Engineer: How does a small protein grip a surface where oily side chains lie among acidic ones? That is the problem posed by this site on a STAS/SEC14 domain-containing protein from Oceanicoccus.

The target, possibly a single domain, is: MAFKLEWSGKTVSCHWSGVVKGHDLVTANRLIHSDARFDDLRYMLFLMADIEQVDVTIEDVEKLAAMGIGAAKSNSSLRCATVSTDDDWYGLSSFYQMHMDEAAGPSWSLGLFKTREAAEEWLFDECFI

The starting 88-residue minibinder is: MKRLSREEVAEIARRIRAEVRDPRERPEEALELLLRIENLSFPSYAALAFSLMEGFEPREGESEEEKRALREEGARFLREVFERLRRR

Co-folded model of the target and the binder:
């Protein structure tokens, strides 16, 4: 299993390891978006610092973006942060955000950070609530 | 398809920036140099595109209007990279 979910209050943290495949990303997002707690969720944190590599296609990014666009209509208040030192992940995240920003309707903010501390500071900053 | 190392991404991005001098002034040229590289994995193209996005970040002393224009140029660059890769 490439990921493990941890729900705490209004936050879900996704802990990633090994080779991250598009199917794993789709599964993780489906589990989060379909959870009864999703409507009240405010913060989503993807912890990618320990991954070996990212094995994701253009089609995977398109599918993930389509899922996110739909989910944002159900919960427009979500803030998303990812923690990684990997430029591939930053590039893939940037393509994902591009689709979210171009879509009609609400779009989630996505923050890219090298440390969990920076990510949490940004996620929980009262200026963005 | 080849997956680039972190060092290879940095070196290739550096060479592209050196050739175009400033990607924010010559974004189509930066785009063509990036896409001329064949047979890379998609994550590697994404890493290169992200590294080149640094050329669209505001510099000291730029106005809010200039910062907005740079963000718009960066977004267009990223969209064009994605579309061109998709058509391959």
């Amino acid at each position: 299993m490439a990921f493990k979910l941890e729900w705490s209050g209004k936050t879900v943290s996704c802990h990633w390891s090994g080779v991250v495949k598009g199917h794993d990303l789709v599964t993780a997002n489906r589990l989060i978006h379909s959870d009864a707690r999703f409507d009240d969720l405010r913060y989503m944190l993807f912890l990618m610092a320990d991954i070996e590599q990212v094995d994701v296609t253009i089609e995977d990014v398109e599918k993930l973006a389509a899922m996110g666009i739909g989910a944002a209509k159900s919960n427009s208040s979500l803030r998303c942060a990812t923690v990684s030192t990997d430029d591939d992940w930053y590039g893939l995240s940037s393509f994902y955000q591009m689709h979210m920003d171009e879509a009609a309707g609400p779009s989630w903010s996505l923050g890219l950070f090298k440390t969990r501390e920076a990510a949490e500071e940004w996620l929980f900053d009262e200026c963005f609530i | 398809m080849k997956r680039l190392s972190r060092e290879e991404v940095a070196e290739i991005a550096r060479r592209i920036r050196a050739e175009v001098r400033d990607p924010r002034e010559r974004p189509e040229e930066a785009l063509e140099l990036l896409l001329r590289i064949e047979n890379l994995s998609f994550p590697s193209y994404a890493a290169l595109a992200f590294s080149l996005m640094e050329g669209f970040e505001p510099r000291e002393g730029e106005s809010e209007e200039e910062k907005r224009a740079l963000r718009e140029e960066g977004a267009r660059f990223l969209r064009e990279v994605f579309e061109r890769l998709r058509r391959r």

Analyst: All the structures and binding effects here are computed, not measured. Each variant changes the binder and is compared with the incumbent, the best design so far.

Engineer: Take R6→H + L78→M + R79→H + L85→W. R6 hydrogen-bonds to the target's T85 backbone. In binder helix 4, L78 rests on target S94, F95 and M98, R79 meets M98 and pairs with E102, and L85 grazes I58. What would you anticipate for binding?

Analyst: A steep predicted decline, with no reliable placement on the target. Histidine is shorter than arginine and mostly uncharged, so the E102 pairing may be lost, but the four changes can't be separated.

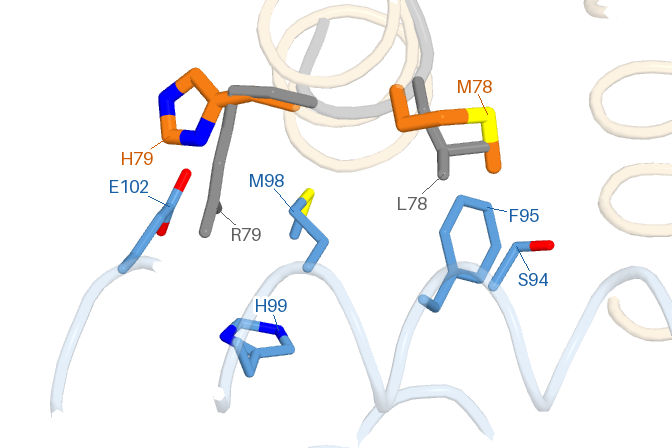
L78→M and R79→H near target F95, M98 and E102, with old side chains gray, new ones orange and target residues blue. Only one of the repeated predictions is pictured each time, with dashes for its possible hydrogen bonds; only those that persist from model to model count as bonds in the text.

Engineer: In binder helix 3, A46 sits against target G91, L92 and F95, and A47 against D87 and D88. After A46→P + A47→V + L78→W + R79→E, is binding more or less avid?

Analyst: Far less avid, the prediction suggests, and the binding arrangement is uncertain. Proline could disrupt the helix, and glutamate could repel the target's E102, though neither is tested alone.

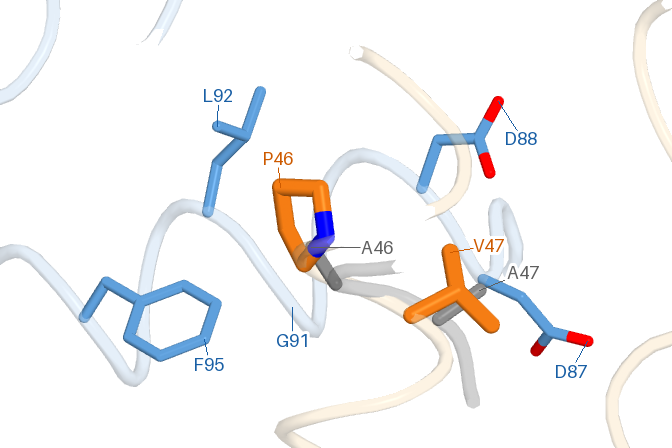
A46→P and A47→V beside target D87, D88, G91, L92 and F95.

Engineer: True or false: L85→I, at that glancing contact with target I58, makes a weaker binder.

Analyst: True, it is predicted to be much weaker, with no dependable pose. Isoleucine branches nearer the backbone and suits helices a little less, but so light a contact doesn't explain the size of the drop.

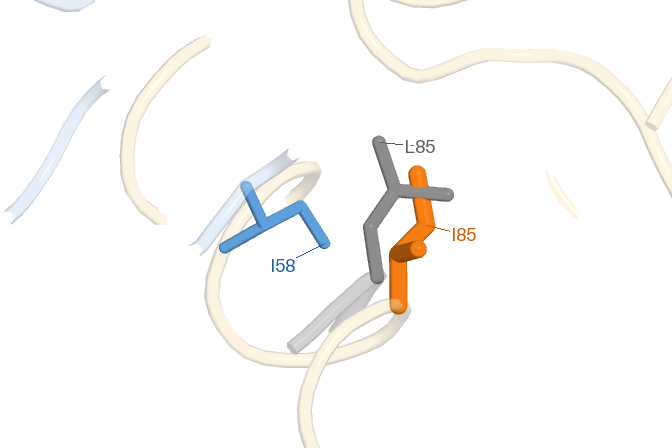
L85→I near target I58, overlaid on the incumbent's pose.

Engineer: A47→D replaces the methyl group lying against target D87 and D88. Pick the word: stronger or weaker?

Analyst: Weaker, by a wide predicted margin, and the docking is unresolved. A carboxylate beside two others probably brings repulsion, along with the cost of shedding water.

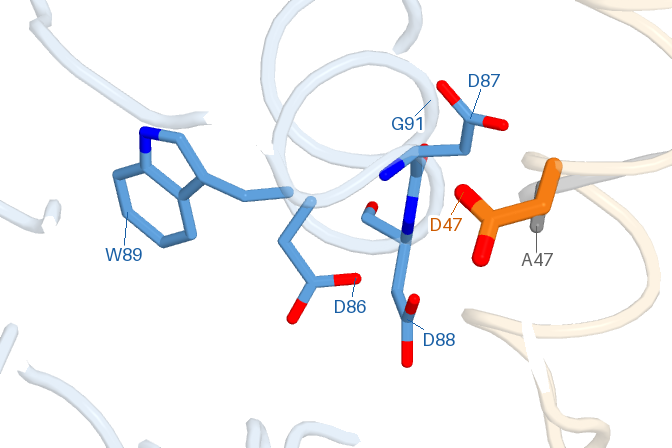
A47→D near target D86, D87 and D88, overlaid on the incumbent's pose.

Engineer: Binder L35, N39 and M53 have no steady partners, while F82 nestles among target I58, V61, E62, F95, M98 and H99. What does L35→M + N39→G + M53→L + F82→Y do to affinity?

Analyst: Nothing meaningful; predicted affinity holds steady. Y82 keeps those neighbors except V61 and hydrogen-bonds to E62, while binder R86 gains a salt bridge to E59. The other three still make no steady contact. Tyrosine seems tolerated here, but the incumbent stays.

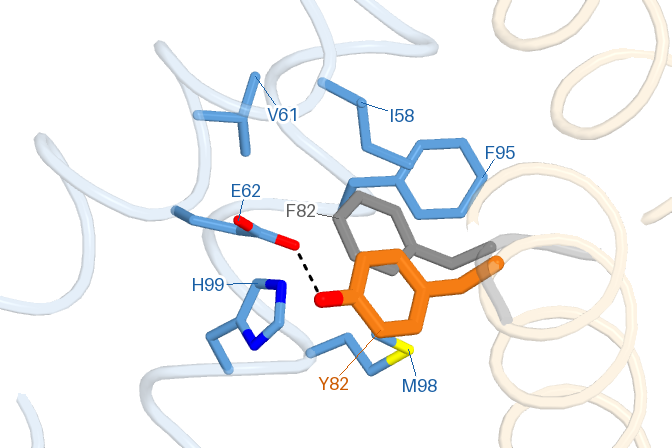
F82→Y among target I58, E62, F95, M98 and H99.

Engineer: Binder F42 covers target T57, I58, V61, L92 and F95, and P43 touches D88. What would you expect from F42→G + P43→A + F82→R + L85→A?

Analyst: A severe predicted decline, without a trustworthy complex. Removing two aromatic rings and putting a charge in a largely oily spot could be responsible together.

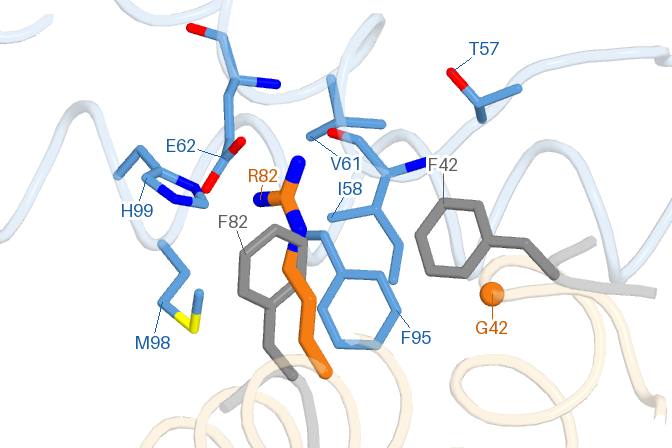
F82→R and F42→G around target I58, V61 and F95, overlaid on the incumbent's pose.

Engineer: R79→F alone replaces the arginine that lies on target M98 and pairs with E102. More avid or less?

Analyst: Much less, it seems from the prediction, which finds no clear placement. A ring might cover methionine, but it cannot supply the positive charge that glutamate likely needs.

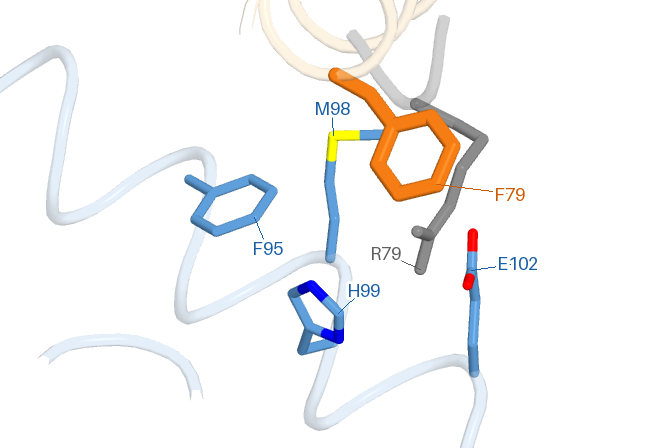
R79→F near target M98, H99 and E102.

Engineer: True or false: R79→Y, facing the same M98 and E102, weakens binding.

Analyst: True, predicted binding falls sharply and the pose is again doubtful. A hydroxyl apparently cannot stand in for the salt bridge. Both aromatic replacements point to a need for arginine's charge or flexible reach.

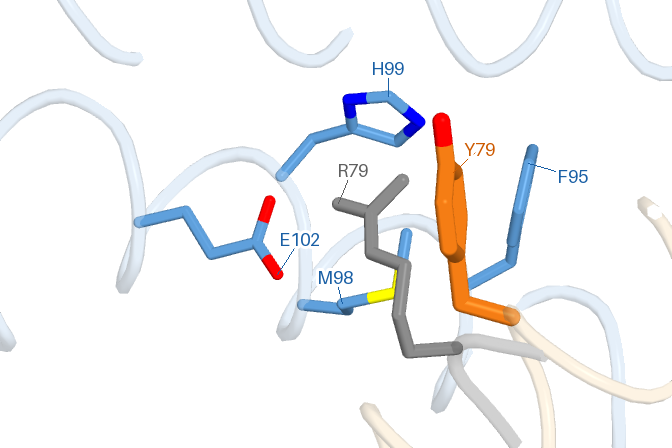
R79→Y near target M98, H99 and E102.

Engineer: Binder R3 touches target Q53 and pairs with D86 and D88. A49 brushes F95, and F50 lies on Y90, G91 and L112. Is R3→Q + A49→E + F50→L + L85→F stronger or weaker?

Analyst: Far weaker as modelled, with no settled orientation. Losing a positive charge and adding a negative one plausibly suits this acidic site poorly, although the two packing changes may contribute.

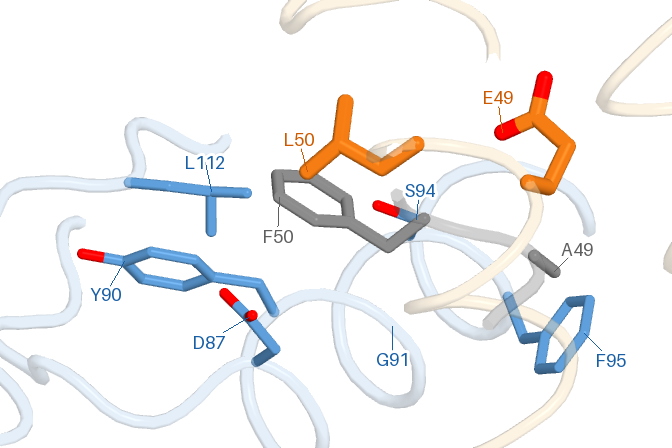
F50→L and A49→E near target Y90, G91, F95 and L112, overlaid on the incumbent's pose.

Engineer: What does R3→N + F42→Y + F82→V + L85→E do to affinity? It alters R3's salt bridges and three residues touching target I58.

Analyst: It greatly lowers predicted affinity, and no convincing complex emerges. Valine may leave much of F82's space empty, and the charge again shifts negative. No single cause stands out.

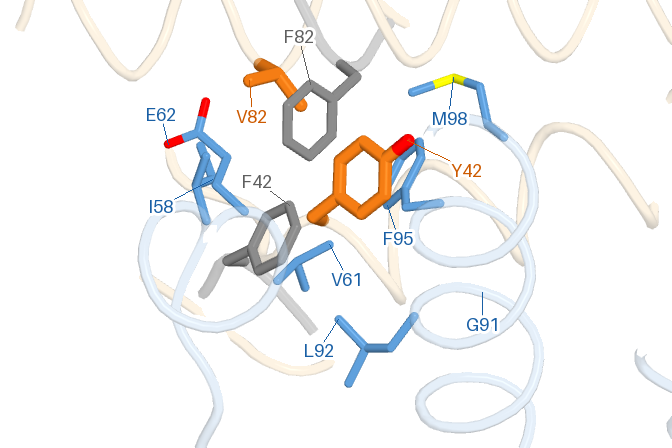
F42→Y and F82→V around target I58, L92 and F95, overlaid on the incumbent's pose.

Engineer: Suppose A46→Y, where alanine meets target G91, L92 and F95. What outcome would you anticipate?

Analyst: A large predicted decline, with the placement uncertain. Glycine lets a neighboring helix approach closely, so there is probably room for a methyl group but not a ring.

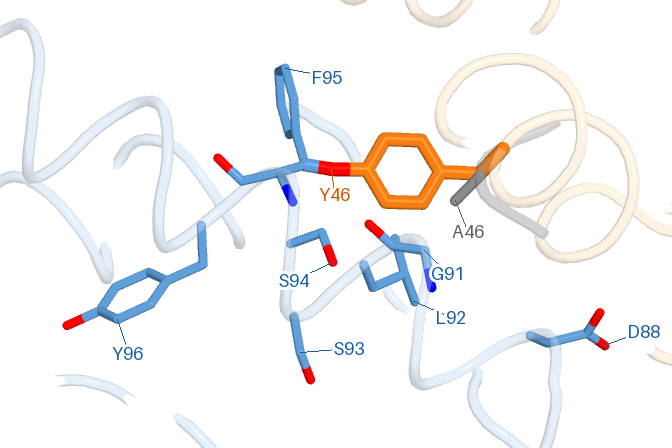
A46→Y against target G91, L92 and F95.

Engineer: A46→F + A47→S + F50→W + M53→L alters the helix 3 face over target D87, D88 and Y90 to L92, plus the noncontacting M53. More avid or less?

Analyst: Far less in the prediction, which yields no reliable fit. That agrees with crowding at position 46, though the larger tryptophan could also interfere.

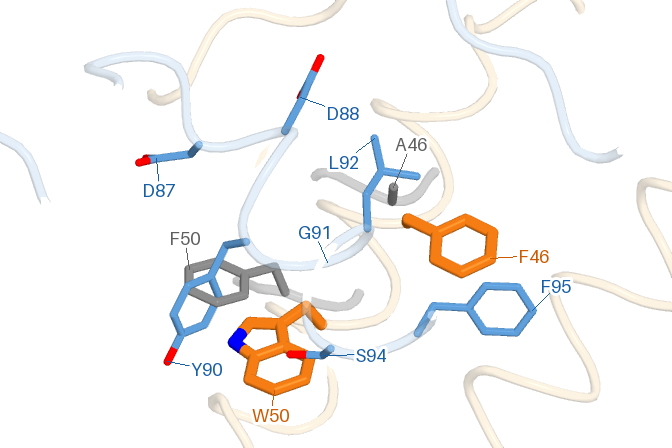
A46→F and F50→W near target Y90, G91, L92 and F95.

Engineer: Binder R86 leans on target I58 and pairs with E62. True or false: R3→S + F42→M + L78→T + R86→L, which also alters two residues on target F95, weakens binding.

Analyst: True, it is computed to be much weaker, and its pose can't be trusted. Two salt-bridging arginines go at once, along with some oily surface, so the cost may be shared.

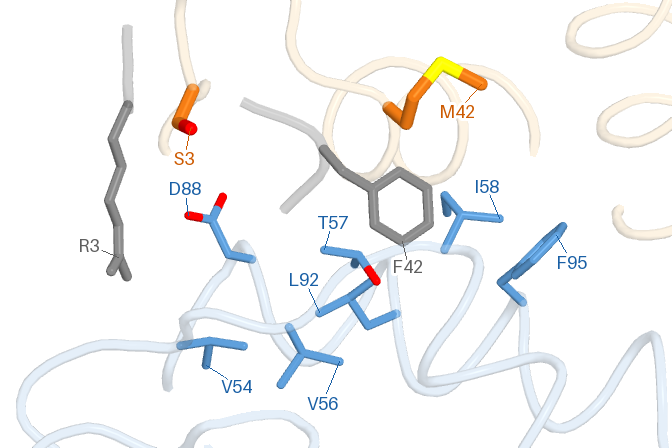
F42→M and R3→S near target V54, I58, D88 and F95.

Engineer: F42→S + F50→Y + K67→A + F82→Y alters the two rings on target I58 and F95, the ring on Y90, and a lysine with no steady partner. Stronger or weaker?

Analyst: Much weaker by prediction, with no well-defined docking. Lost oily packing is conceivable, but this combination can't tell us which change matters.

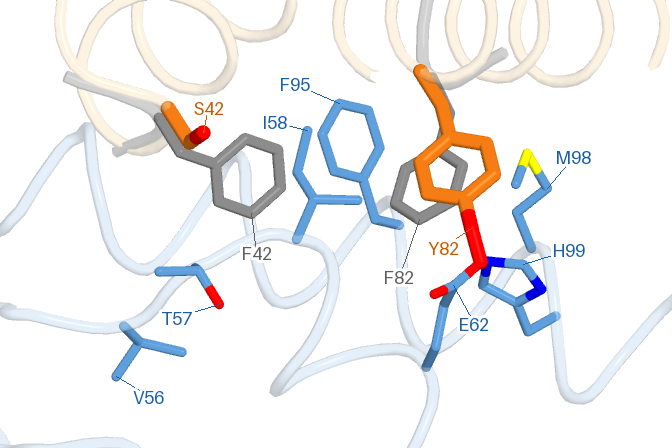
F82→Y and F42→S around target T57, I58, E62 and F95.

Engineer: What does F42→S + F50→Y + S51→R + R87→A do to affinity? The first two repeat, and neither binder S51 nor R87 has a steady contact.

Analyst: It raises predicted affinity, making this the incumbent. S42 touches target T57 and hydrogen-bonds to the I58 backbone. Y50 lies on D87, Y90 and G91, R51 forms a salt bridge with D87, and binder A87 has no steady partner. Binder R6 also pairs with D86, and P43 reaches V54 and L92.

Engineer: Why the difference from the previous variant?

Analyst: Evidently S42 and Y50 can be accommodated in the right company. R51's charge pairing is a plausible reason, but this variant also has A87 and keeps K67 and F82, so no change earns sole credit.

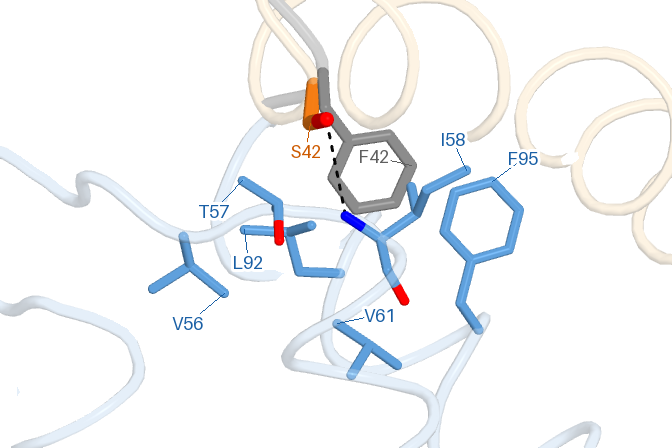
F42→S beside target T57, I58 and V61.

Engineer: In this incumbent, binder R86 contacts target I58 and pairs with both E59 and E62. What would you anticipate from R86→S?

Analyst: A major predicted decline. Serine makes no steady contact, and the binder also loses R6's bridge to D86, L78's contact with M98 and V81's with F95. The arginine may be an anchor that steadies the wider interface.

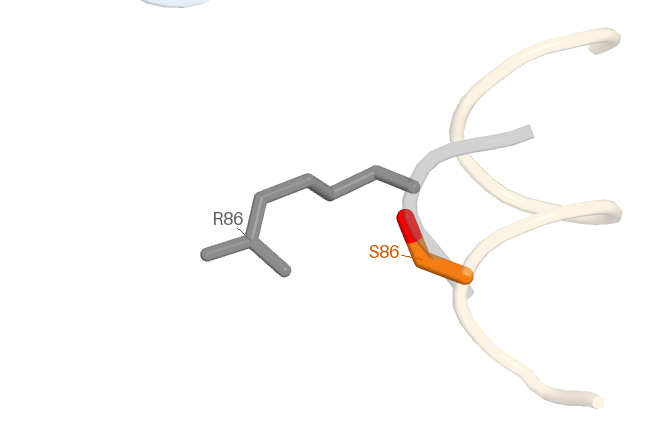
R86→S, with the incumbent overlaid on the variant's pose and no target residue close enough to draw.

Engineer: Binder R3, in a loop, now packs against target Q53 and hydrogen-bonds to it. After R3→N, is binding more or less avid?

Analyst: Much less avid, the model indicates, and the pose becomes unreliable. Asparagine can hydrogen-bond, but it probably lacks the reach, and it offers no charge to the acidic surface.

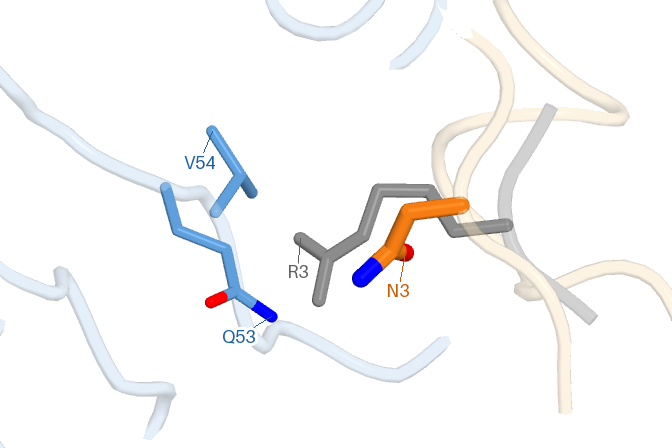
R3→N near target Q53 and V54.

Engineer: True or false: G74→K, at a helix 4 position with no steady target contact, weakens binding.

Analyst: False, it is predicted to bind more strongly and becomes the incumbent. K74 has no steady contact either. Binder L85 now packs on target I58, while L78 loses M98. Those shifts don't clearly explain the gain; lysine may stabilize the helix better than glycine or add favorable long-range attraction.

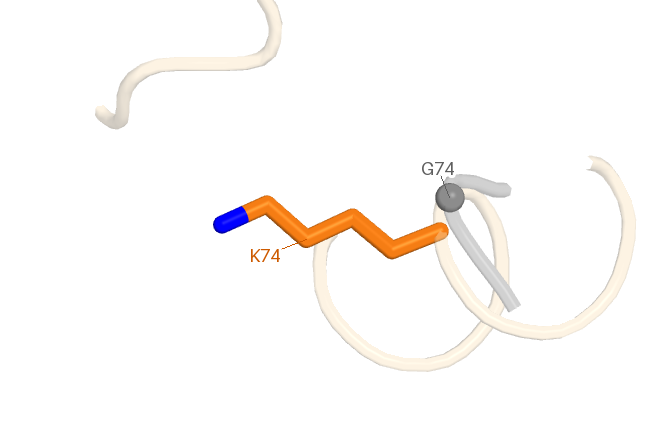
G74→K, with no target residue close enough to draw.

Engineer: A49→M lengthens the side chain that only skims target F95. Stronger or weaker?

Analyst: Neither; predicted binding is about equal. M49 packs on G91 and F95, and binder L78 regains M98, but A46 loses F95. The packing may simply be redistributed, and the incumbent stays.

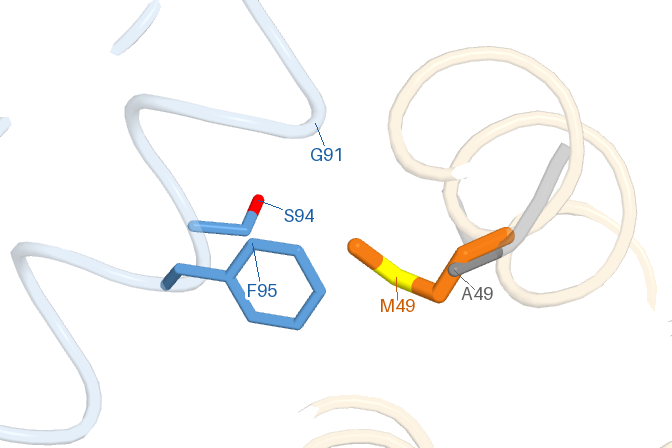
A49→M near target G91, S94 and F95.

Engineer: Which design comes out best overall?

Analyst: The one carrying F42→S + F50→Y + S51→R + G74→K + R87→A. It has a confidently modelled interface and far better predicted binding than the start.

Its sequence is: MKRLSREEVAEIARRIRAEVRDPRERPEEALELLLRIENLSSPSYAALAYRLMEGFEPREGESEEEKRALREEKARFLREVFERLRAR

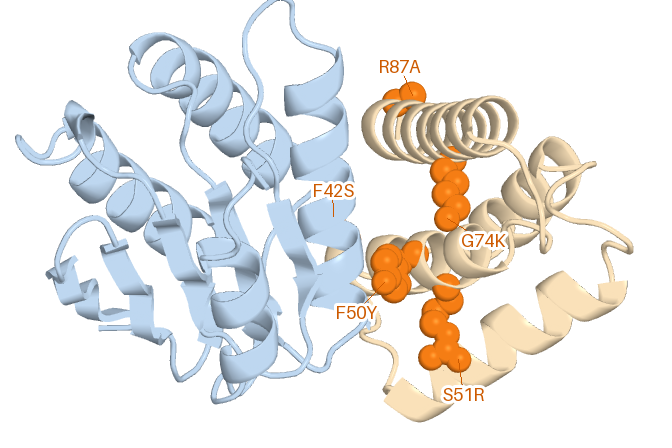
The final complex, with the target pale blue, the binder pale orange and side chains that differ from the start as orange spheres.

Engineer: So what does this target want from a binder?

Analyst: The predictions favor close packing bordered by long, positive side chains. Binder L78, V81 and F82 cover target F95, with F82 and L85 on I58. A46 and A47 let helix 3 lie close, and P43 and Y50 extend that face. Position 42 can be small and polar, bonding to the target's backbone, at least alongside the accompanying changes.

Around this center, binder R3 pairs with target D88, R6 with D86, R51 with D87, R79 with E102 and R86 with E62. Single changes give the firmest support for arginine at 3, 79 and 86, and for lysine over glycine at 74. The predictions disfavor replacing those three arginines with neutral residues, a bulky ring at 46, an acid at 47, and even isoleucine for leucine at 85.